Scientist: The target is a thioesterase from a Planctomycetota bacterium, possibly a single domain of it: MPAQTHRIRVRYAETDQMGVAHHAAFVTWLEEARIAWMRSNGLSYRDIEASGTMMPVVDVHVIYKRPAKFDDVLEFVTTAKASGPSRVVFATTISRGGDQLAVAEVTIAAVDAAGKPIRIPAEILPLFTA

The starting nanobody, numbered sequentially along the chain, is: QVQLQESGGGVVGPGGSLRLACAFSGRTDNLDNVAWFRQTPGEERDFVAAIRLSDGSTSYGDFVEGRFTITRDNAKNTVNLQMNFLKPEDTADYYCAATDEDDDDDFTTYWGQGTQVTVSS

A model of the two together, with the target as the first chain:
């Protein structure tokens, strides 16, 4: 599926006294970008969960290159790919005006209500492929 | 790899029926999943129906409400979507998507060109 661009403006609440975003803020921003990617492809966490499939985050890997600062507008460019029968990897590049600030991978897993791994549902699997 | 050909689209009045077909050729041994999606211009794709080829299990989008049936014809290497009681809201381009899974659990999806369904007076 095509990459999706999501934009976030850095807020004071996310920064220290020097106006530098805390590294943990990137994790919440990556969640927003993942949700935006899903919505752009007609997917909703609410609807997937209503069908009996949970998709928790099981891994977050961020490589920080440059700091984000208060009032920066950041671009999150996200792609998604299935990684085996039960997992999806979201790859995101985070930039400010063409300068790369971070690269990240967030892995989610398809599980049932009891937390057991299940196959990615047939209705959504085609959206997570090359 | 895998080649897809959709057919069966057309114009029908409200309450009418159409049967869409998705024909596969090429290297089809590893196909895992066949799905139908639909899209109207300027909107997101909607999931319509899917069949998992390993066990024949099926699923449908909520808006289908029992009106559509997805089936596999092994002899013809096709998957069909029978669409009954069509409504104007069903007007869209309908796309077939076939997903294979290789020996390393990597997935590739092949998309058809689409077939137009129009439900109007």

Colleague: All structures and binding effects here are model predictions, not experimental findings.

Scientist: The first mutant changes the binder's CDR3, with threonine 99 to valine and aspartate 105 to tyrosine. What happens?

Colleague: The pair is predicted to be neutral. Val99 keeps threonine's contact with the target's Leu125 and adds Pro126. Tyr105 lies against the target's Gly84 and Pro85, but the backbone hydrogen bond from Asp105 to Gly84 is gone. Gain and loss may cancel, and the starting design remains the running best.

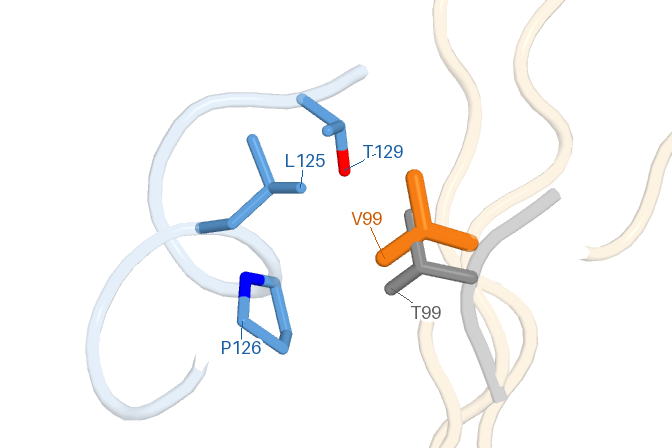
Threonine 99 to valine, with the old side chain gray, the new one orange, and the target's Leu125, Pro126 and Thr129 blue. Throughout, dashed lines are the polar contacts of just the one model drawn; only those that persist from model to model count as bonds in the text.

Scientist: What about phenylalanine 107 to tyrosine, also in CDR3?

Colleague: The modelled interaction is about unchanged. Either ring rests on the target's Ala82, Gly84, Pro85, Leu125 and Thr129, while the binder's Asp105 loses touch with Pro85. This largely nonpolar patch seems to tolerate a hydroxyl without rewarding it, so Phe107 stays.

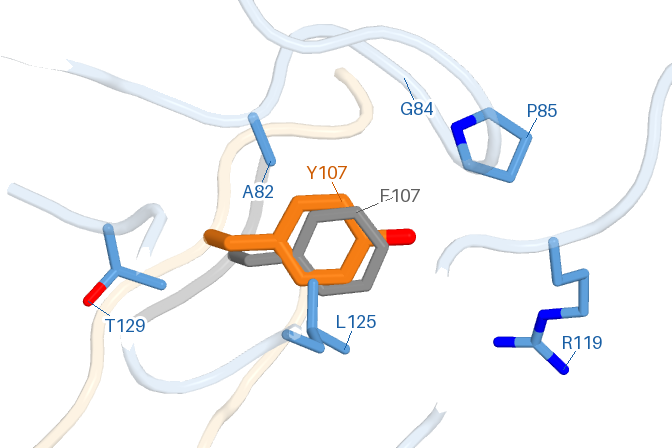
Phenylalanine 107 to tyrosine, with the target's Ala82, Gly84, Pro85, Arg119, Leu125 and Thr129.

Scientist: And threonine 109 to tyrosine, further along that loop?

Colleague: That mutant is less likely to bind, by the model. Thr109 sits against the target's Pro126 and Thr129, hydrogen bonding to Thr129 through both side chain and backbone. With tyrosine, no reliable pose emerges, perhaps because the ring is too large for such a close fit.

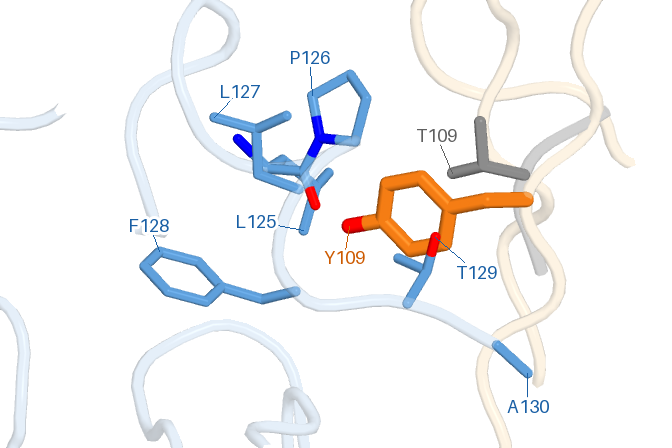
Threonine 109 to tyrosine, laid onto the earlier design's pose, with target residues Leu125 through Ala130.

Scientist: How does its neighbour fare, with threonine 108 to lysine?

Colleague: It comes out behind in the prediction. The binder's Thr108 only grazes the target's Thr129, and the lysine mutant cannot be placed with confidence. So faint a contact doesn't explain the decline.

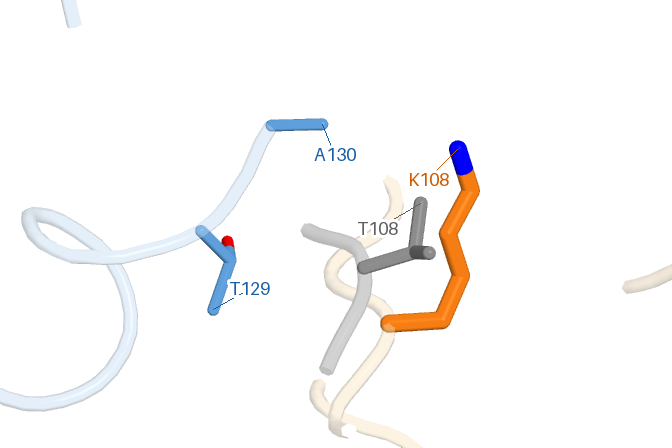
Threonine 108 to lysine, with the target's Thr129 and Ala130.

Scientist: In CDR2, what does arginine 52 to tyrosine do?

Colleague: The modelled interaction gets much stronger. Arg52 hydrogen bonds to the backbone of the target's Ile120 and touches Ala122, but it puts a positive charge near the target's Arg119. Tyr52 instead packs against Arg119 and Ala122 and hydrogen bonds to the Ala122 backbone. Replacing repulsion with ring packing plausibly accounts for the gain.

The rest of the binder adjusts too. Phe37 trades the target's Leu127 for Glu123, Asp106 reaches Lys81, and Phe107 forms a backbone hydrogen bond with Ala130. Glu44 and Ala50 ease away from the target's Ser40 and Ala122, respectively. This mutant becomes the running best.

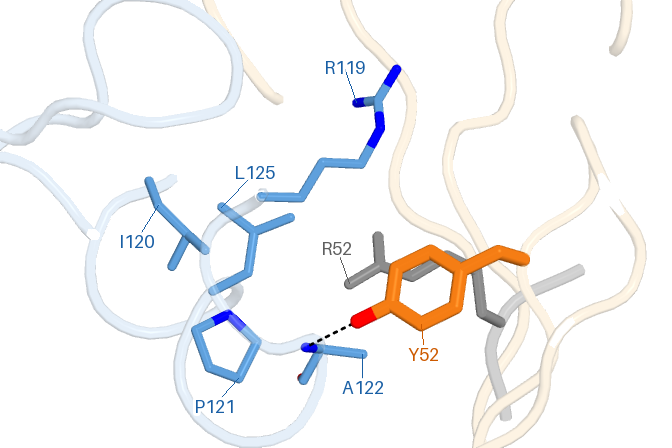
Arginine 52 to tyrosine, with the target's Arg119, Ile120, Pro121, Ala122 and Leu125.

Scientist: On that background, what about threonine 109 to serine?

Colleague: It is predicted to be strongly deleterious. The binder's Thr109 now touches the target's Pro126, hydrogen bonds to Thr129 and pairs backbone to backbone with Ala130. The serine mutant has no dependable pose. Since serine keeps the hydroxyl, threonine's methyl group probably matters, through packing or by steadying the backbone.

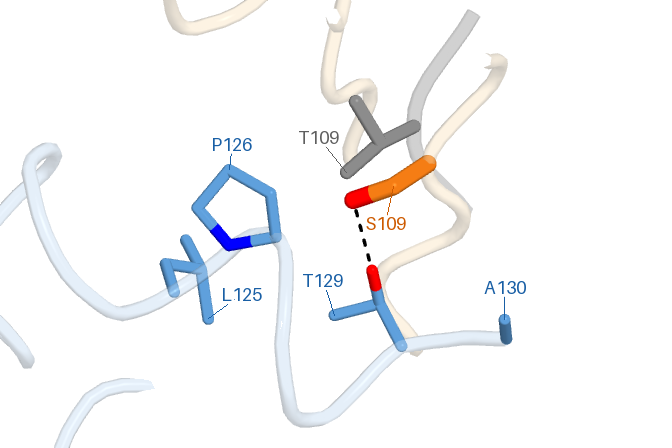
Threonine 109 to serine, with the target's Leu125, Pro126, Thr129 and Ala130.

Scientist: Suppose we combine serine 54 to aspartate in CDR2 with threonine 99 to isoleucine in CDR3?

Colleague: Together they come out ahead in the prediction. Ser54 has no lasting target contact, whereas Asp54 forms a salt bridge with the target's Arg119, as the binder's Asp32 loses its own. Ile99 extends threonine's contact with the target's Leu125 to Pro126, a nonpolar surface suited to a hydrocarbon side chain. Either mutation could be responsible, and both enter the running best.

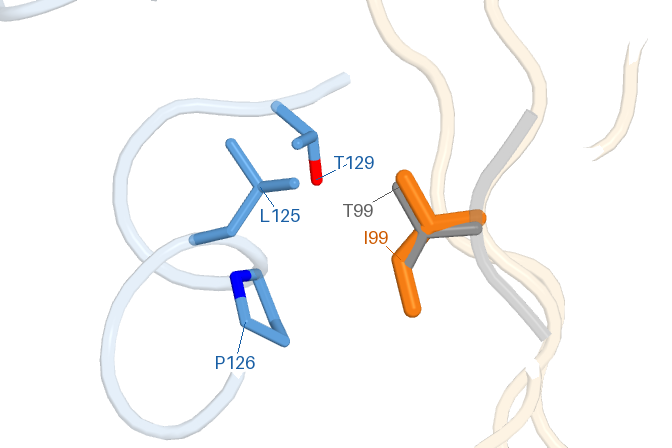
Threonine 99 to isoleucine, with the target's Leu125, Pro126 and Thr129.

Scientist: What follows from alanine 50 to leucine in CDR2, together with phenylalanine 107 to tyrosine?

Colleague: By the model, this mutant is far less likely to bind. Ala50 only brushes the target's Ala122, Phe107 covers its nonpolar patch, and with both replaced the pose is uncertain. Tyr107 was tolerated earlier, so crowding by Leu50 is a suspect, though this pair cannot establish that.

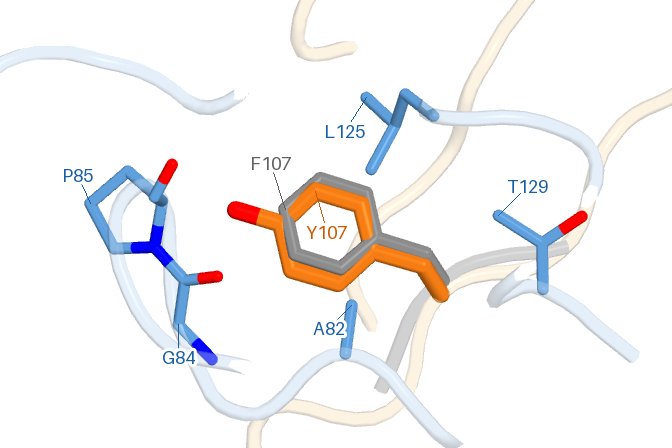
Phenylalanine 107 to tyrosine, with the target's Ala82, Gly84, Pro85, Leu125 and Thr129.

Scientist: Back in CDR2, how about tyrosine 52 to glutamate?

Colleague: The modelled interaction gets much weaker. Tyr52 lies against the target's Arg119 and hydrogen bonds to the Ala122 backbone, while glutamate yields no convincing pose despite a charge opposite to arginine's. With both charged residues trailing tyrosine, this position seems to favor an uncharged ring. Glutamate may also crowd the binder's acidic Asp54 and Asp55.

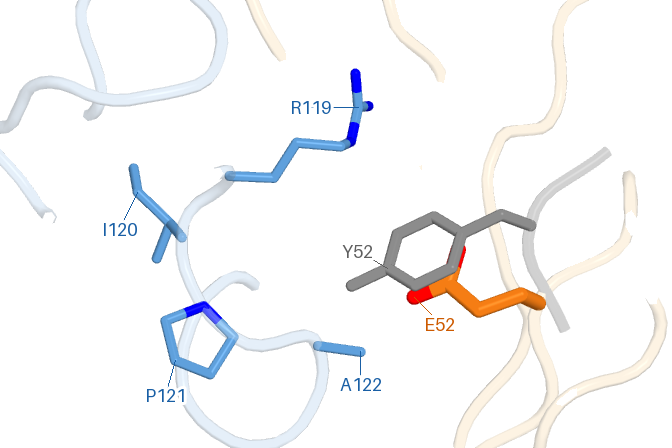
Tyrosine 52 to glutamate, with the target's Arg119, Ile120, Pro121 and Ala122.

Scientist: What does threonine 109 to tyrosine do in the current running best?

Colleague: It falls far behind in the prediction. No trustworthy arrangement replaces threonine's contacts with the target's Pro126, Thr129 and Ala130. Both a smaller and a larger hydroxyl-bearing residue fare poorly, which suggests that threonine's compact, branched shape counts.

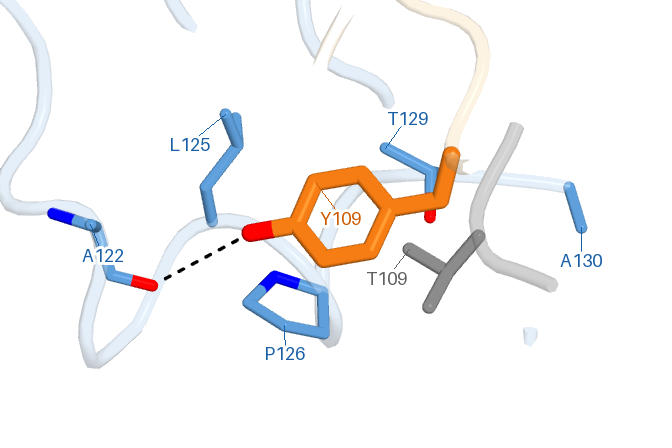
Threonine 109 to tyrosine, with the target's Ala122, Leu125, Pro126, Thr129 and Ala130.

Scientist: And phenylalanine 107 to tyrosine alone on this background?

Colleague: That is predicted to be neutral. Tyr107 lets go of the target's Pro85 but keeps Ala82, Gly84, Leu125, Thr129 and the backbone bond to Ala130. This points to Leu50 as the main liability in the earlier pair. The running best retains Phe107.

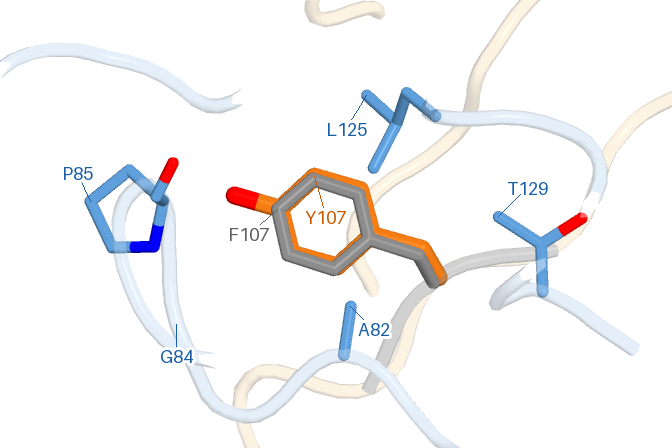
Phenylalanine 107 to tyrosine, with the target's Ala82, Gly84, Pro85, Leu125 and Thr129.

Scientist: How does the binder take alanine 50 to proline with isoleucine 99 to leucine?

Colleague: It is much less likely to bind, by the model. Locally, little looks amiss: Pro50 meets the target's Ala122 more fully than alanine does, and Leu99 still touches Leu125 and Pro126. However, the binder's Tyr52 loses its hydrogen bond to Ala122, and Thr109 its backbone bond to Ala130. Proline might distort the strand, or leucine's different branching might shift CDR3, but their effects cannot be separated.

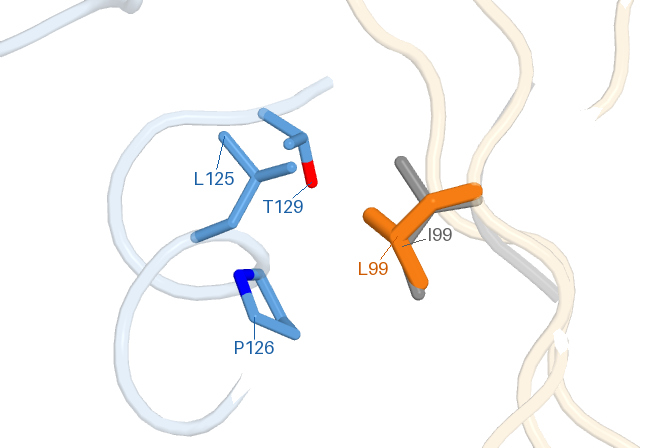
Isoleucine 99 to leucine, with the target's Leu125, Pro126 and Thr129.

Scientist: In CDR1, what comes of aspartate 32 to tyrosine?

Colleague: The mutation is predicted to be beneficial. Asp32, no longer paired with the target's Arg119, only skims Leu125. Tyr32 packs against Pro85 and Leu125 and hydrogen bonds to Arg119, apparently suiting a spot where nonpolar surface borders a charge. The binder's Ser57 also gains a hydrogen bond to Arg119, although Tyr52 gives up its bond to Ala122. This is the new running best.

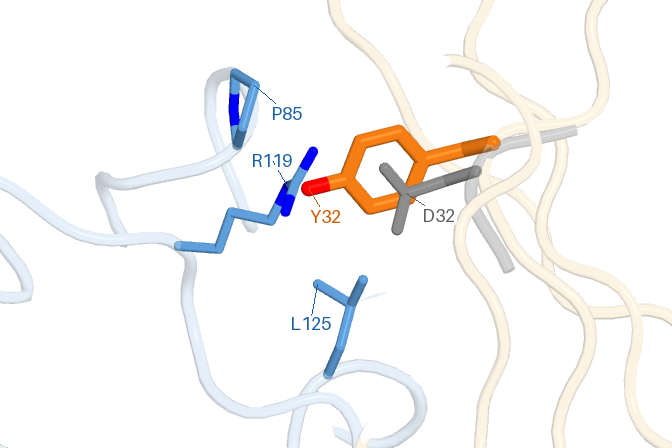
Aspartate 32 to tyrosine, with the target's Pro85, Arg119 and Leu125.

Scientist: What about phenylalanine 107 to valine?

Colleague: The modelled interaction weakens sharply. Val107 keeps the target's Ala82, Gly84 and Thr129 and the backbone bond to Ala130, but no longer reaches Pro85 or Leu125. Nearby, the binder's Asp105 stops packing against Gly84, Thr108 leaves Ala130, and Thr109 loses its backbone bond there. Given that tyrosine is tolerated, a ring's breadth seems necessary to span the patch and support the loop.

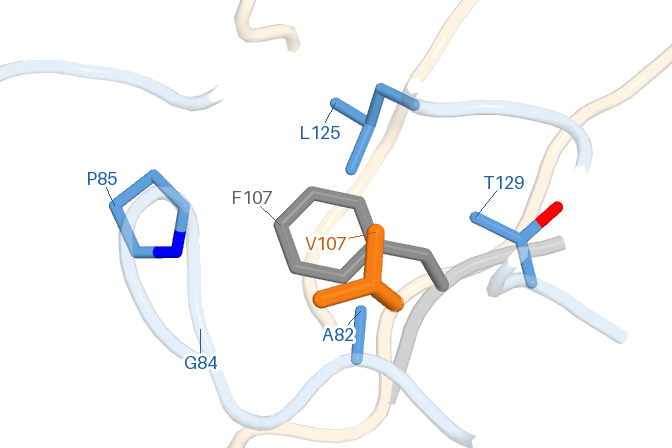
Phenylalanine 107 to valine, with the target's Ala82, Gly84, Pro85, Leu125 and Thr129.

Scientist: And glutamate 101 to glutamine in CDR3?

Colleague: It comes out about level in the prediction. Either residue makes only glancing contact with the target's Gly84 and Pro85. Glu101 formed a salt bridge with the target's Arg119 in the starting design but no longer does, so its charge appears dispensable. The running best is unchanged.

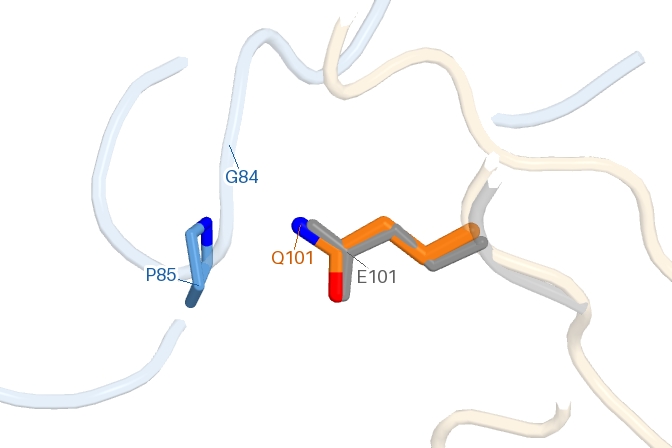
Glutamate 101 to glutamine, with the target's Gly84 and Pro85.

Scientist: Which design is best overall?

Colleague: The one carrying aspartate 32 to tyrosine, arginine 52 to tyrosine, serine 54 to aspartate and threonine 99 to isoleucine. It is far more likely to bind than the start, by the model, and its interface is predicted with confidence.

Its sequence is: QVQLQESGGGVVGPGGSLRLACAFSGRTDNLYNVAWFRQTPGEERDFVAAIYLDDGSTSYGDFVEGRFTITRDNAKNTVNLQMNFLKPEDTADYYCAAIDEDDDDDFTTYWGQGTQVTVSS

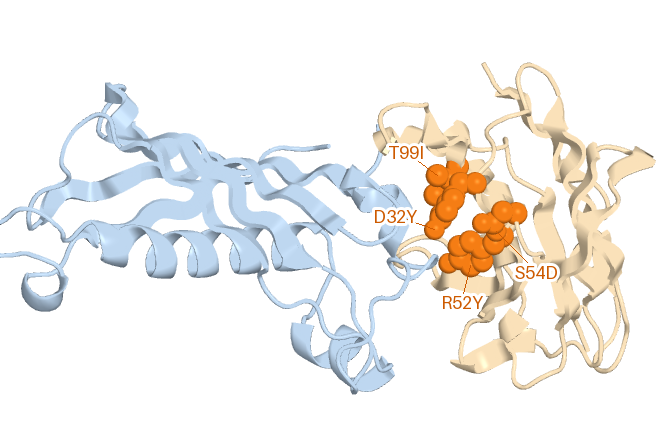
The whole final complex, with the target pale blue, the binder pale orange, and side chains that differ from the start as orange spheres.

Scientist: So what does this target want from a binder?

Colleague: The predictions favor surrounding the target's Arg119 with tyrosines at binder positions 32 and 52, salt bridges from Asp54 and Asp55, and a hydrogen bond from Ser57. They also favor nonpolar cover from the target's Ala122 to Pro126, supplied by Ile99 and the framework's Phe37, Phe47 and Trp111.

In CDR3, they favor an aromatic ring at 107 reaching the target's Leu125, and threonine at 109 against Pro126, Thr129 and Ala130. The binder's Asp105 adds a backbone bond to Gly84, and Asp106 a salt bridge to Lys81.

The changes they disfavor are arginine or glutamate at 52, valine at 107, lysine at 108, and serine or tyrosine at 109. Keeping alanine at 50 also looks prudent, although its replacements appear only alongside other mutations.